# Mutating a nanobody against an Ekhidna response regulator

The target is a response regulator from Ekhidna sp., or possibly one domain of it: MKLFTIDDDELIHKLYGLYLNDLMSGYRMESFFNGYDAIKYFEDHHSDGFDLPDLIILDINMPIMDGVEFLHQFNTIAPLLSKVPSIFIVTSCLLEEDYLRNLNYVTGVFNKPILKNTLKDMIFNQMQYD

The starting binder is a 118-residue nanobody: QVQLVESGGGLVQAGGSLRLSCAASGSIFSIYSMGWYRQAPGKQRDFLAVIRSNGRANYADSVKGRFTISRDNAKNTAYLQMNSLKVEDTAVYYCAALRSTGPSPIYWGQGTQVTVSS

Folding the sequences together gives this model.
Amino acid sequence: MKLFTIDDDELIHKLYGLYLNDLMSGYRMESFFNGYDAIKYFEDHHSDGFDLPDLIILDINMPIMDGVEFLHQFNTIAPLLSKVPSIFIVTSCLLEEDYLRNLNYVTGVFNKPILKNTLKDMIFNQMQYD
Amino acid sequence: QVQLVESGGGLVQAGGSLRLSCAASGSIFSIYSMGWYRQAPGKQRDFLAVIRSNGRANYADSVKGRFTISRDNAKNTAYLQMNSLKVEDTAVYYCAALRSTGPSPIYWGQGTQVTVSS
């Protein structure tokens, strides 16, 4: 299991690491603090499915490239990847939830903060659905 | 460094055909992969096809069998032949240049409108 966590808050990445250590062994997590760096990763590491994520946990409000802009650019990239992740959005504003749920590759939208059991459900949903 | 200009869009009846052209200027065209994308109003920009510098092509499932991408390196031009057009194919069509092995569009054209009427 390889996960991307894309959030400008350093503490959120640490929290997800603590959750994952408690939920499973042998996971790999790559942390990004804006959407631009995550897009650059796909350009640099696209040829091996081992380097590509199974799951992305995506914040919307970020500097440089926000989560909506990331999703639009990812939509142009994803069909050319050898493995395509599921994306879960974690946001503090529900006013745009229906819009966000309709963006391509988005599997779910959750309110910040998420709990360990919510992360567990994200992981099991990825493992149980084709 | 690379400029892309699409042409060949227009109005066509459902079941009809159009051929789009993408003329490239600037740096070495032959080292880029060329892609076609489209965007309908209120929708995201969706992948249709890519042709690599070696001529290998890949297609989105939604257009496979109906659309054919090709390239002419001598003319610095990529083409999208669109057959059996449907109303759902109505969109602005964009040409893109990608690094030869990369998944990310680097350069975009300005787009050409394709309208399919019933």
């Amino acid at each position: 299991m390889k996960l991307f966590t894309i959030d400008d808050d350093e503490l959120i990445h640490k929290l997800y690491g603590l959750y994952l250590n408690d939920l499973m062994s042998g996971y790999r997590m790559e942390s990004f603090f804006n959407g631009y760096d995550a897009i650059k990763y796909f350009e640099d590491h696209h040829s091996d499915g081992f380097d590509l994520p199974d799951l992305i946990i995506l914040d919307i409000n970020m500097p440089i490239m926000d989560g909506v802009e990331f999703l639009h650019q990812f939509n142009t990239i994803a069909p050319l990847l050898s493995k395509v992740p599921s994306i879960f959005i974690v946001t503090s504003c529900l006013l745009e939830e229906d819009y966000l749920r309709n963006l391509n590759y988005v599997t779910g939208v959750f309110n910040k903060p998420i709990l360990k059991n919510t992360l567990k459900d994200m992981i099991f949903n990825q493992m149980q659905y084709d | 460094q690379v400029q892309l200009v699409e042409s060949g869009g227009g109005l066509v009846q459902a079941g009809g055909s159009l051929r789009l052209s993408c003329a490239a200027s600037g740096s070495i065209f032959s080292i880029y992969s060329m892609g076609w994308y489209r965007q309908a109003p209120g929708k995201q920009r969706d992948f249709l096809a890519v042709i690599r510098s070696n001529g290998r092509a890949n297609y989105a499932d939604s257009v496979k069998g109906r659309f054919t991408i090709s390239r002419d390196n001598a003319k610095n031009t990529a083409y999208l032949q669109m057959n059996s057009l449907k109303v759902e194919d109505t969109a602005v069509y964009y040409c893109a240049a990608l690094r030869s092995t990369g998944p990310s569009p680097i350069y975009w054209g300005q787009g050409t409108q394709v309208t399919v009427s019933s």

The site is mostly helical. Target I39, F42, I77, P79 and L80 offer nonpolar surface, alongside E43, H72, N75 and T76, while loops add H46, L81, L103 and N104. Numbering is sequential along each chain, with no antibody scheme applied.

At the start, the binder's CDR3 loop lies against target E43, H46, I77 and L80, and its framework meets target H72, N75, T76, P79, L80, L103 and N104. All structures and outcomes here are computed, not measured.

## Round 1: V50M/R52W

Is V50M/R52W likely to strengthen binding?

Result: No, it is predicted to weaken it greatly. In the starting design, binder V50 rests against target L80 and binder R52 grazes it. The variant has no reliable pose, so its contacts are unknown, though bulkier groups may crowd that leucine. The starting design stays.

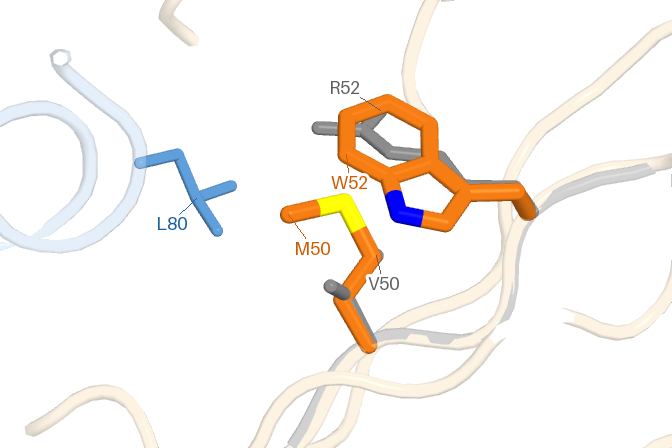
V50M/R52W laid onto the earlier design's pose, with old side chains gray, new ones orange and target L80 blue. The close-ups each come from a single predicted structure, whose polar contacts are dashed; the description keeps to bonds found in a majority of the models.

## Round 2: N58Q/T101S/P103V

Relative to the best design so far, is N58Q/T101S/P103V a tighter or a looser binder?

Result: Tighter, by prediction, and the mutations are carried forward. Binder V103 keeps proline's packing against target H46, I77 and L80, gives up that against E43 and L81, and adds a backbone hydrogen bond to E43. Binder S101 preserves the backbone bond to target H46, and binder Q58 now brushes target L80. Elsewhere, binder Y37 loses its hydrogen bond to target T76, and binder V50 and P105 loosen their contacts.

Valine has the backbone NH that proline lacks, which may explain the gain, although no mutation is tested alone.

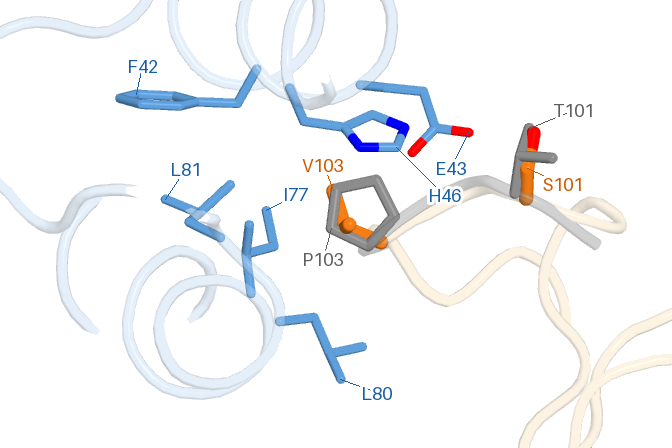
P103V and T101S with target F42, E43, H46, I77, L80 and L81.

## Round 3: S101Q/G102S

What does S101Q/G102S do to binding?

Result: It severely impairs predicted binding and is dropped. Binder Q101 keeps the backbone bond to target H46, and binder S102 hydrogen-bonds to target E43, which glycine only skims. Binder D46 also gains a bond to target N104. However, packing is lost between binder R45 and target T76, and between binder S104 and target I77. Replacing the flexible glycine may shift the loop at a cost the new bonds cannot repay.

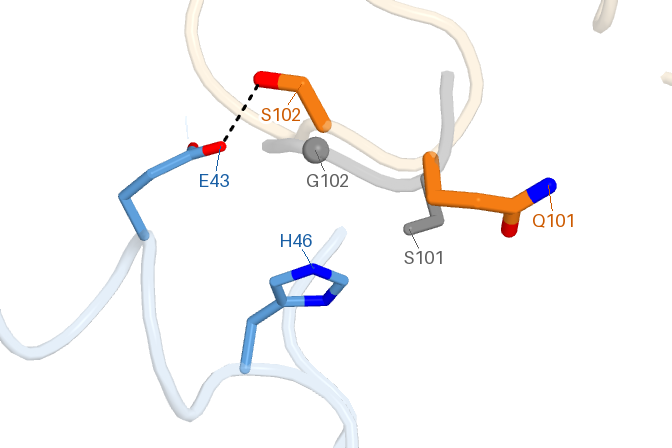
S101Q/G102S with target E43 and H46.

## Round 4: G102V/S104Y

Does G102V/S104Y improve or worsen binding?

Result: It is predicted to worsen it sharply and is not kept. Beforehand, binder S104 bonds through its backbone to target E43 and sits against I77. The variant cannot be placed with confidence. Valine may restrict the turn at binder position 102, tyrosine may be too large, or both.

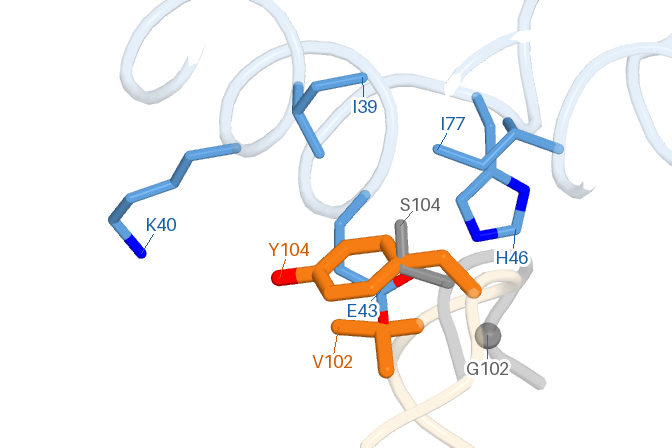
G102V/S104Y laid onto the earlier pose, with target I39, K40, E43, H46 and I77.

## Round 5: S101T/S104T

Should S101T/S104T be considered a gain-of-binding variant?

Result: No, computed binding is about the same, so both serines stay. The binder's threonines preserve the backbone bonds to target H46 and E43 and the packing against I77. Binder T104 adds a side-chain hydrogen bond to target E43, with no evident net benefit. Together, these small branched residues appear tolerated.

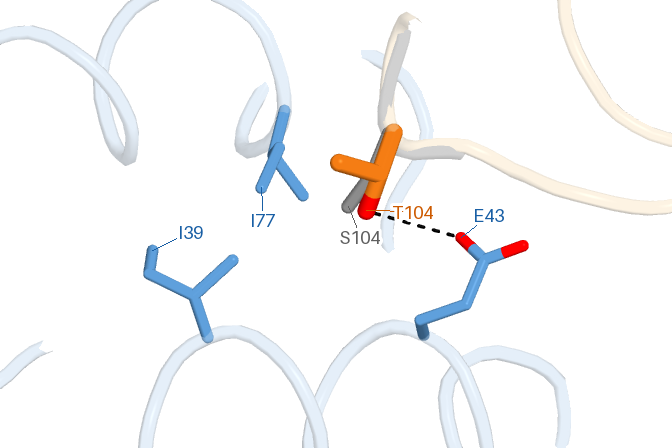
S104T with target I39, E43 and I77.

## Round 6: R52E/V103S/S104A

Does R52E/V103S/S104A outperform the best design so far?

Result: No, it is predicted to underperform badly and is discarded. No dependable pose emerges. Binder V103 normally covers target H46, I77 and L80, and a small polar serine probably does this poorly. The charge reversal at binder position 52 and the alanine at 104 may also contribute.

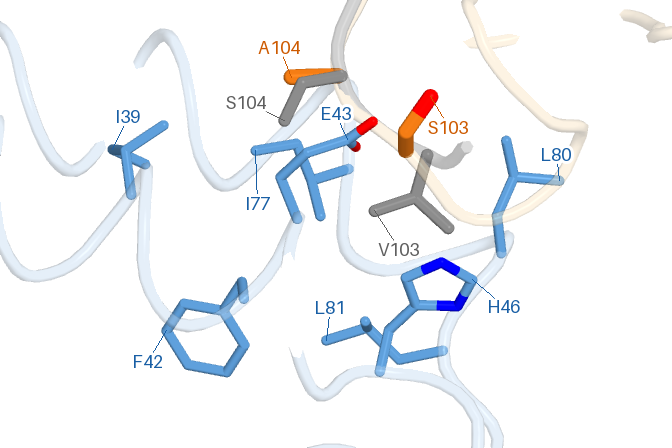
V103S and S104A overlaid on the earlier pose, with target residues including E43, H46, I77 and L80.

## Round 7: R99I/S101L

Is R99I/S101L likely to strengthen binding?

Result: No, much weaker binding is expected, and the pair is set aside. Binder R99 forms a salt bridge with target E43 that isoleucine cannot make. That loss is a plausible cause, but the variant's placement is uncertain, and binder S101, which bonds to target H46, changes too.

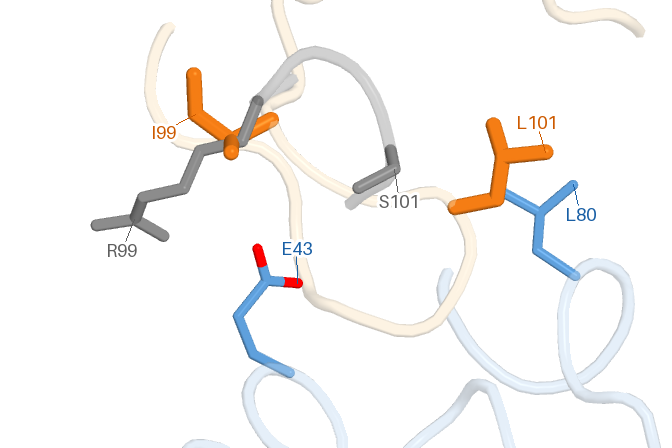
R99I/S101L laid onto the earlier pose, with target E43 and L80.

## Round 8: V50A/R99I

Is V50A/R99I a tighter or a looser binder than the best design so far?

Result: Far looser, as modelled, so neither mutation is kept. Again there is no trustworthy pose. The salt-bridging arginine is removed, this time with binder S101 intact, which strengthens the case for its importance. Shortening binder V50, lightly in contact with target L80, could still share the blame.

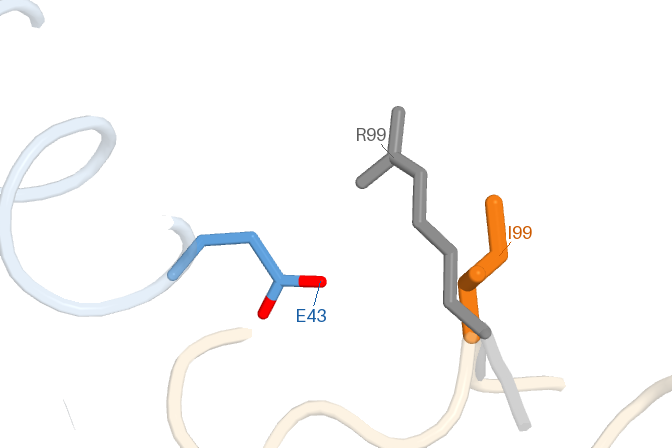
R99I overlaid on the earlier pose, with target E43.

## Round 9: L98R/V103E

What does L98R/V103E do to binding?

Result: It greatly impairs computed binding and is dropped. Binder L98 grazes target L80, and binder V103 nestles against target H46, I77 and L80. The variant yields no convincing pose. Both mutations bring charge toward a largely nonpolar patch, where shedding water is probably costly, and glutamate may also repel target E43.

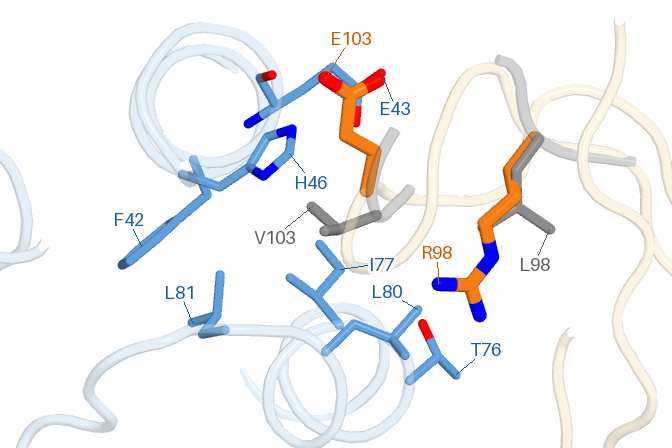
L98R/V103E laid onto the earlier pose, with target residues including E43, H46, I77 and L80.

## Round 10: R52I/S101H

Does R52I/S101H improve or worsen binding?

Result: It worsens predicted binding by a wide margin and is not adopted. The original binder residues make only a glancing contact with target L80 and a backbone bond to H46. With no reliable pose for the variant, these contacts do not explain so large a loss.

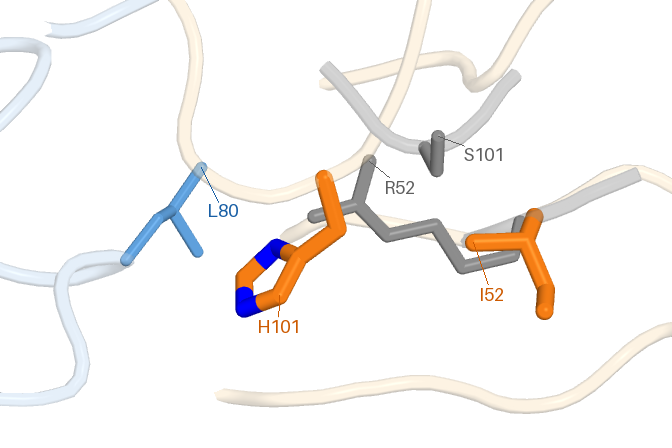
R52I/S101H overlaid on the earlier pose, with target L80.

## Round 11: V50I/S101R/G102L

Should V50I/S101R/G102L count as a gain-of-binding variant?

Result: No, it shows a large predicted loss and is discarded. Binder V50, at the edge of target L80, grows slightly, while the small S101 and G102 beside target H46 and E43 grow considerably. The new contacts are uncertain, but the loop tip may not accommodate such bulk.

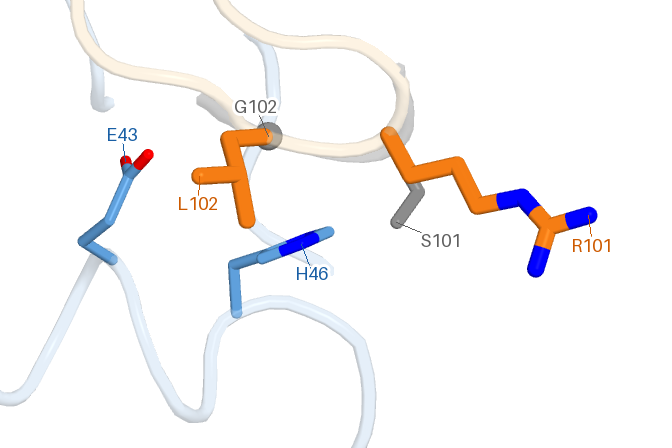
G102L and S101R with target E43 and H46.

## Round 12: S101L/P105K

Is it fair to say that S101L/P105K outperforms the best design so far?

Result: No, it is computed to fall far short and is left behind. No clear pose is found. Binder P105 only skims target T76, but its ring may hold CDR3 in shape. Alternatively, leucine at binder position 101 may disturb the backbone bond to target H46.

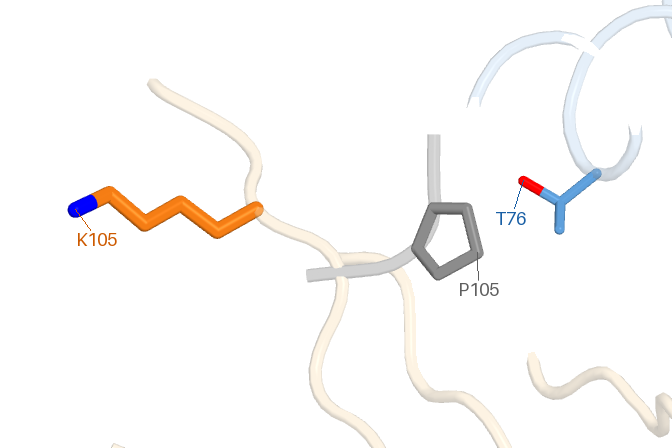
P105K laid onto the earlier pose, with target T76.

## Round 13: V103L/S104N

Is V103L/S104N likely to strengthen binding?

Result: No, it is predicted to weaken it greatly and is not kept. Both binder positions retain their backbone bonds to target E43. The leucine extends its packing to target F42 and E43, while the asparagine hydrogen-bonds to and leans on E43 but leaves I77. Binder R45 also stops packing against target T76.

Round 3 shows the same losses at target I77 and T76, suggesting that this packing matters more than extra bonds to E43.

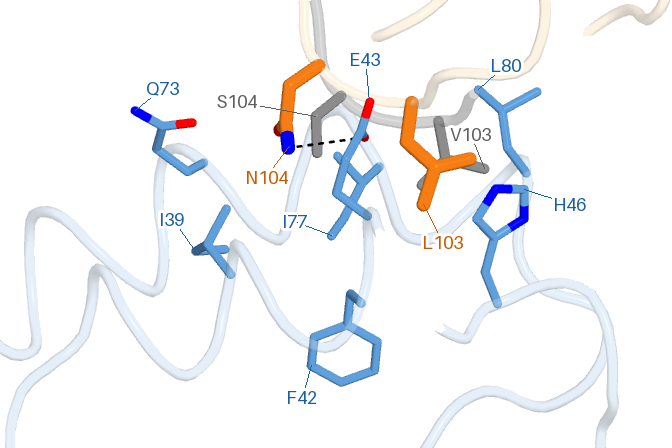
V103L/S104N with target I39, F42, E43, H46, Q73, I77 and L80.

## Round 14: S101Q/V103L/P105H

Does S101Q/V103L/P105H bind more tightly or more loosely than the best design so far?

Result: Much more loosely, by prediction, so it is dropped. The replaced binder residues contact target E43, H46, I77, L80 and, faintly, T76, and the variant has no settled pose. S101Q and V103L each appear in earlier losses, but neither can be singled out from P105H here.

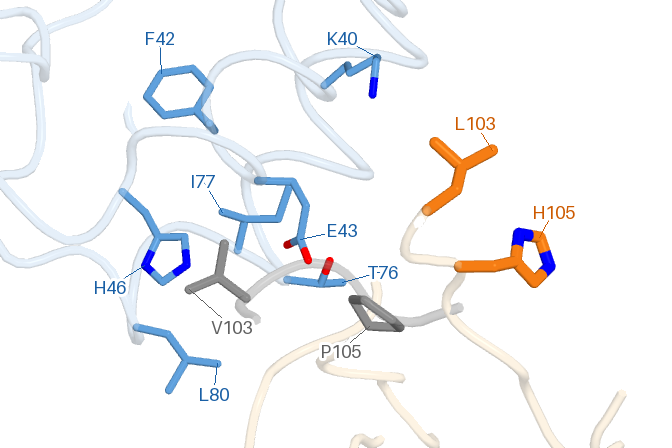
V103L and P105H overlaid on the earlier pose, with target residues including E43, H46, T76, I77 and L80.

## Round 15: R52S/L98I/S104T

What does R52S/L98I/S104T do to binding?

Result: It impairs modelled binding and is set aside. Binder S52 loses arginine's light contact with target L80, while binder I98 still grazes it. Binder T104 adds a hydrogen bond to target E43, and binder Y37 regains its bond to target T76, but binder R45 no longer rests on that threonine. Since S104T is tolerated in round 5, the other mutations are likelier causes.

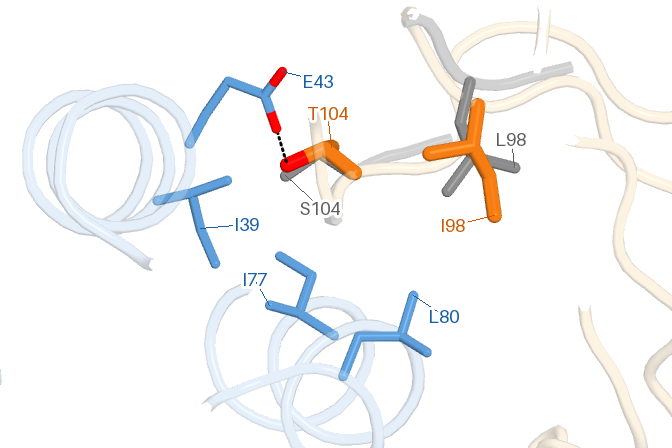
S104T and L98I with target I39, E43, I77 and L80.

## Round 16: I28T/A57T

Does I28T/A57T improve or worsen binding?

Result: It improves predicted binding and becomes the best design so far. Neither binder position, 28 in CDR1 or 57 in CDR2, makes steady contact with the target before or after. Neighbouring binder Q58 gains a hydrogen bond to the backbone of target P79, so the benefit may come indirectly, through the positioning of CDR2.

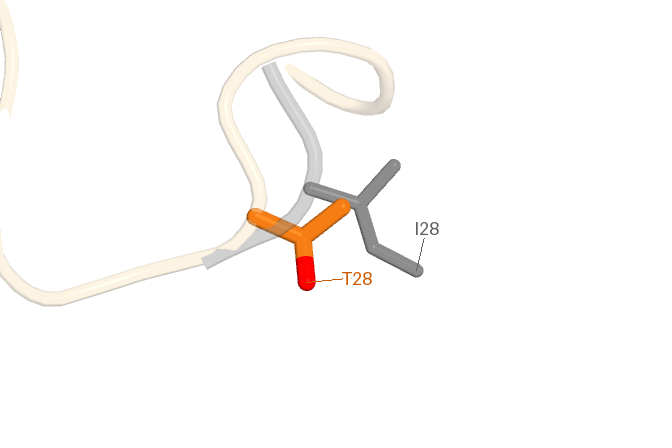
I28T, with no target residue close enough to be drawn.

## Round 17: N54S/S104V

Should N54S/S104V be considered a gain-of-binding variant?

Result: Yes, it is predicted to gain binding, and both mutations are kept. Binder V104 retains the backbone bond to target E43 and the packing against E43 and I77, and now reaches I39. Valine resembles threonine in shape but is nonpolar, which should suit these isoleucines. Binder position 54 makes no steady contact either way, so S104V is the likelier contributor, though it is not isolated.

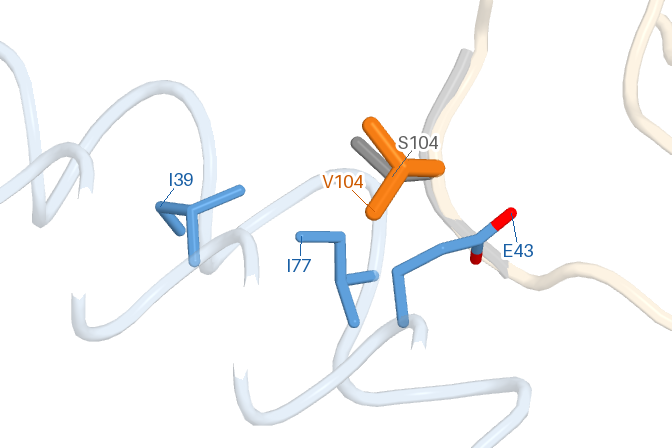
S104V with target I39, E43 and I77.

## The design with I28T/N54S/A57T/N58Q/T101S/P103V/S104V

The best design overall combines rounds 2, 16 and 17. It has a confidently modelled interface and is predicted to bind far better than the start.

Its sequence is: QVQLVESGGGLVQAGGSLRLSCAASGSTFSIYSMGWYRQAPGKQRDFLAVIRSSGRTQYADSVKGRFTISRDNAKNTAYLQMNSLKVEDTAVYYCAALRSSGVVPIYWGQGTQVTVSS

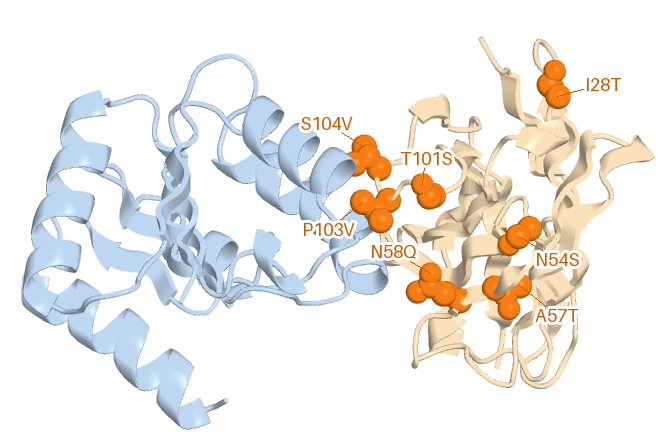
The whole final complex, with the target pale blue, the binder pale orange and side chains that differ from the start as orange spheres.

## What does this target want from a binder?

The predictions favor a CDR3 that makes hydrogen bonds with its backbone and packs with compact side chains. The backbone at binder position 101 meets target H46, and that at 103 and 104 meets target E43. Valine suits both 103 and 104, together covering target I39, H46, I77 and L80. The favored designs also have serine or threonine at binder 101, glycine at 102, proline at 105, and R99 paired with target E43.

The framework, unchanged throughout, carries much of the remaining interface. Polar binder Q44, R45 and D46 supply hydrogen bonds to target H72, N75 and N104. Aromatic binder Y37 and W108 join R45 against target T76, and binder F47 covers target P79 and L80. In CDR2, binder Q58 ends up packed against target L80.

The predictions disfavor polar or charged residues at binder 103, larger residues across 101 to 103, tyrosine, asparagine or alanine at 104, and replacing V50, R52, L98, R99 or P105. Each of these lessons is inferred from combined mutations. Extra hydrogen bonds to target E43 bring no predicted gain when packing against T76 or I77 is lost along the way.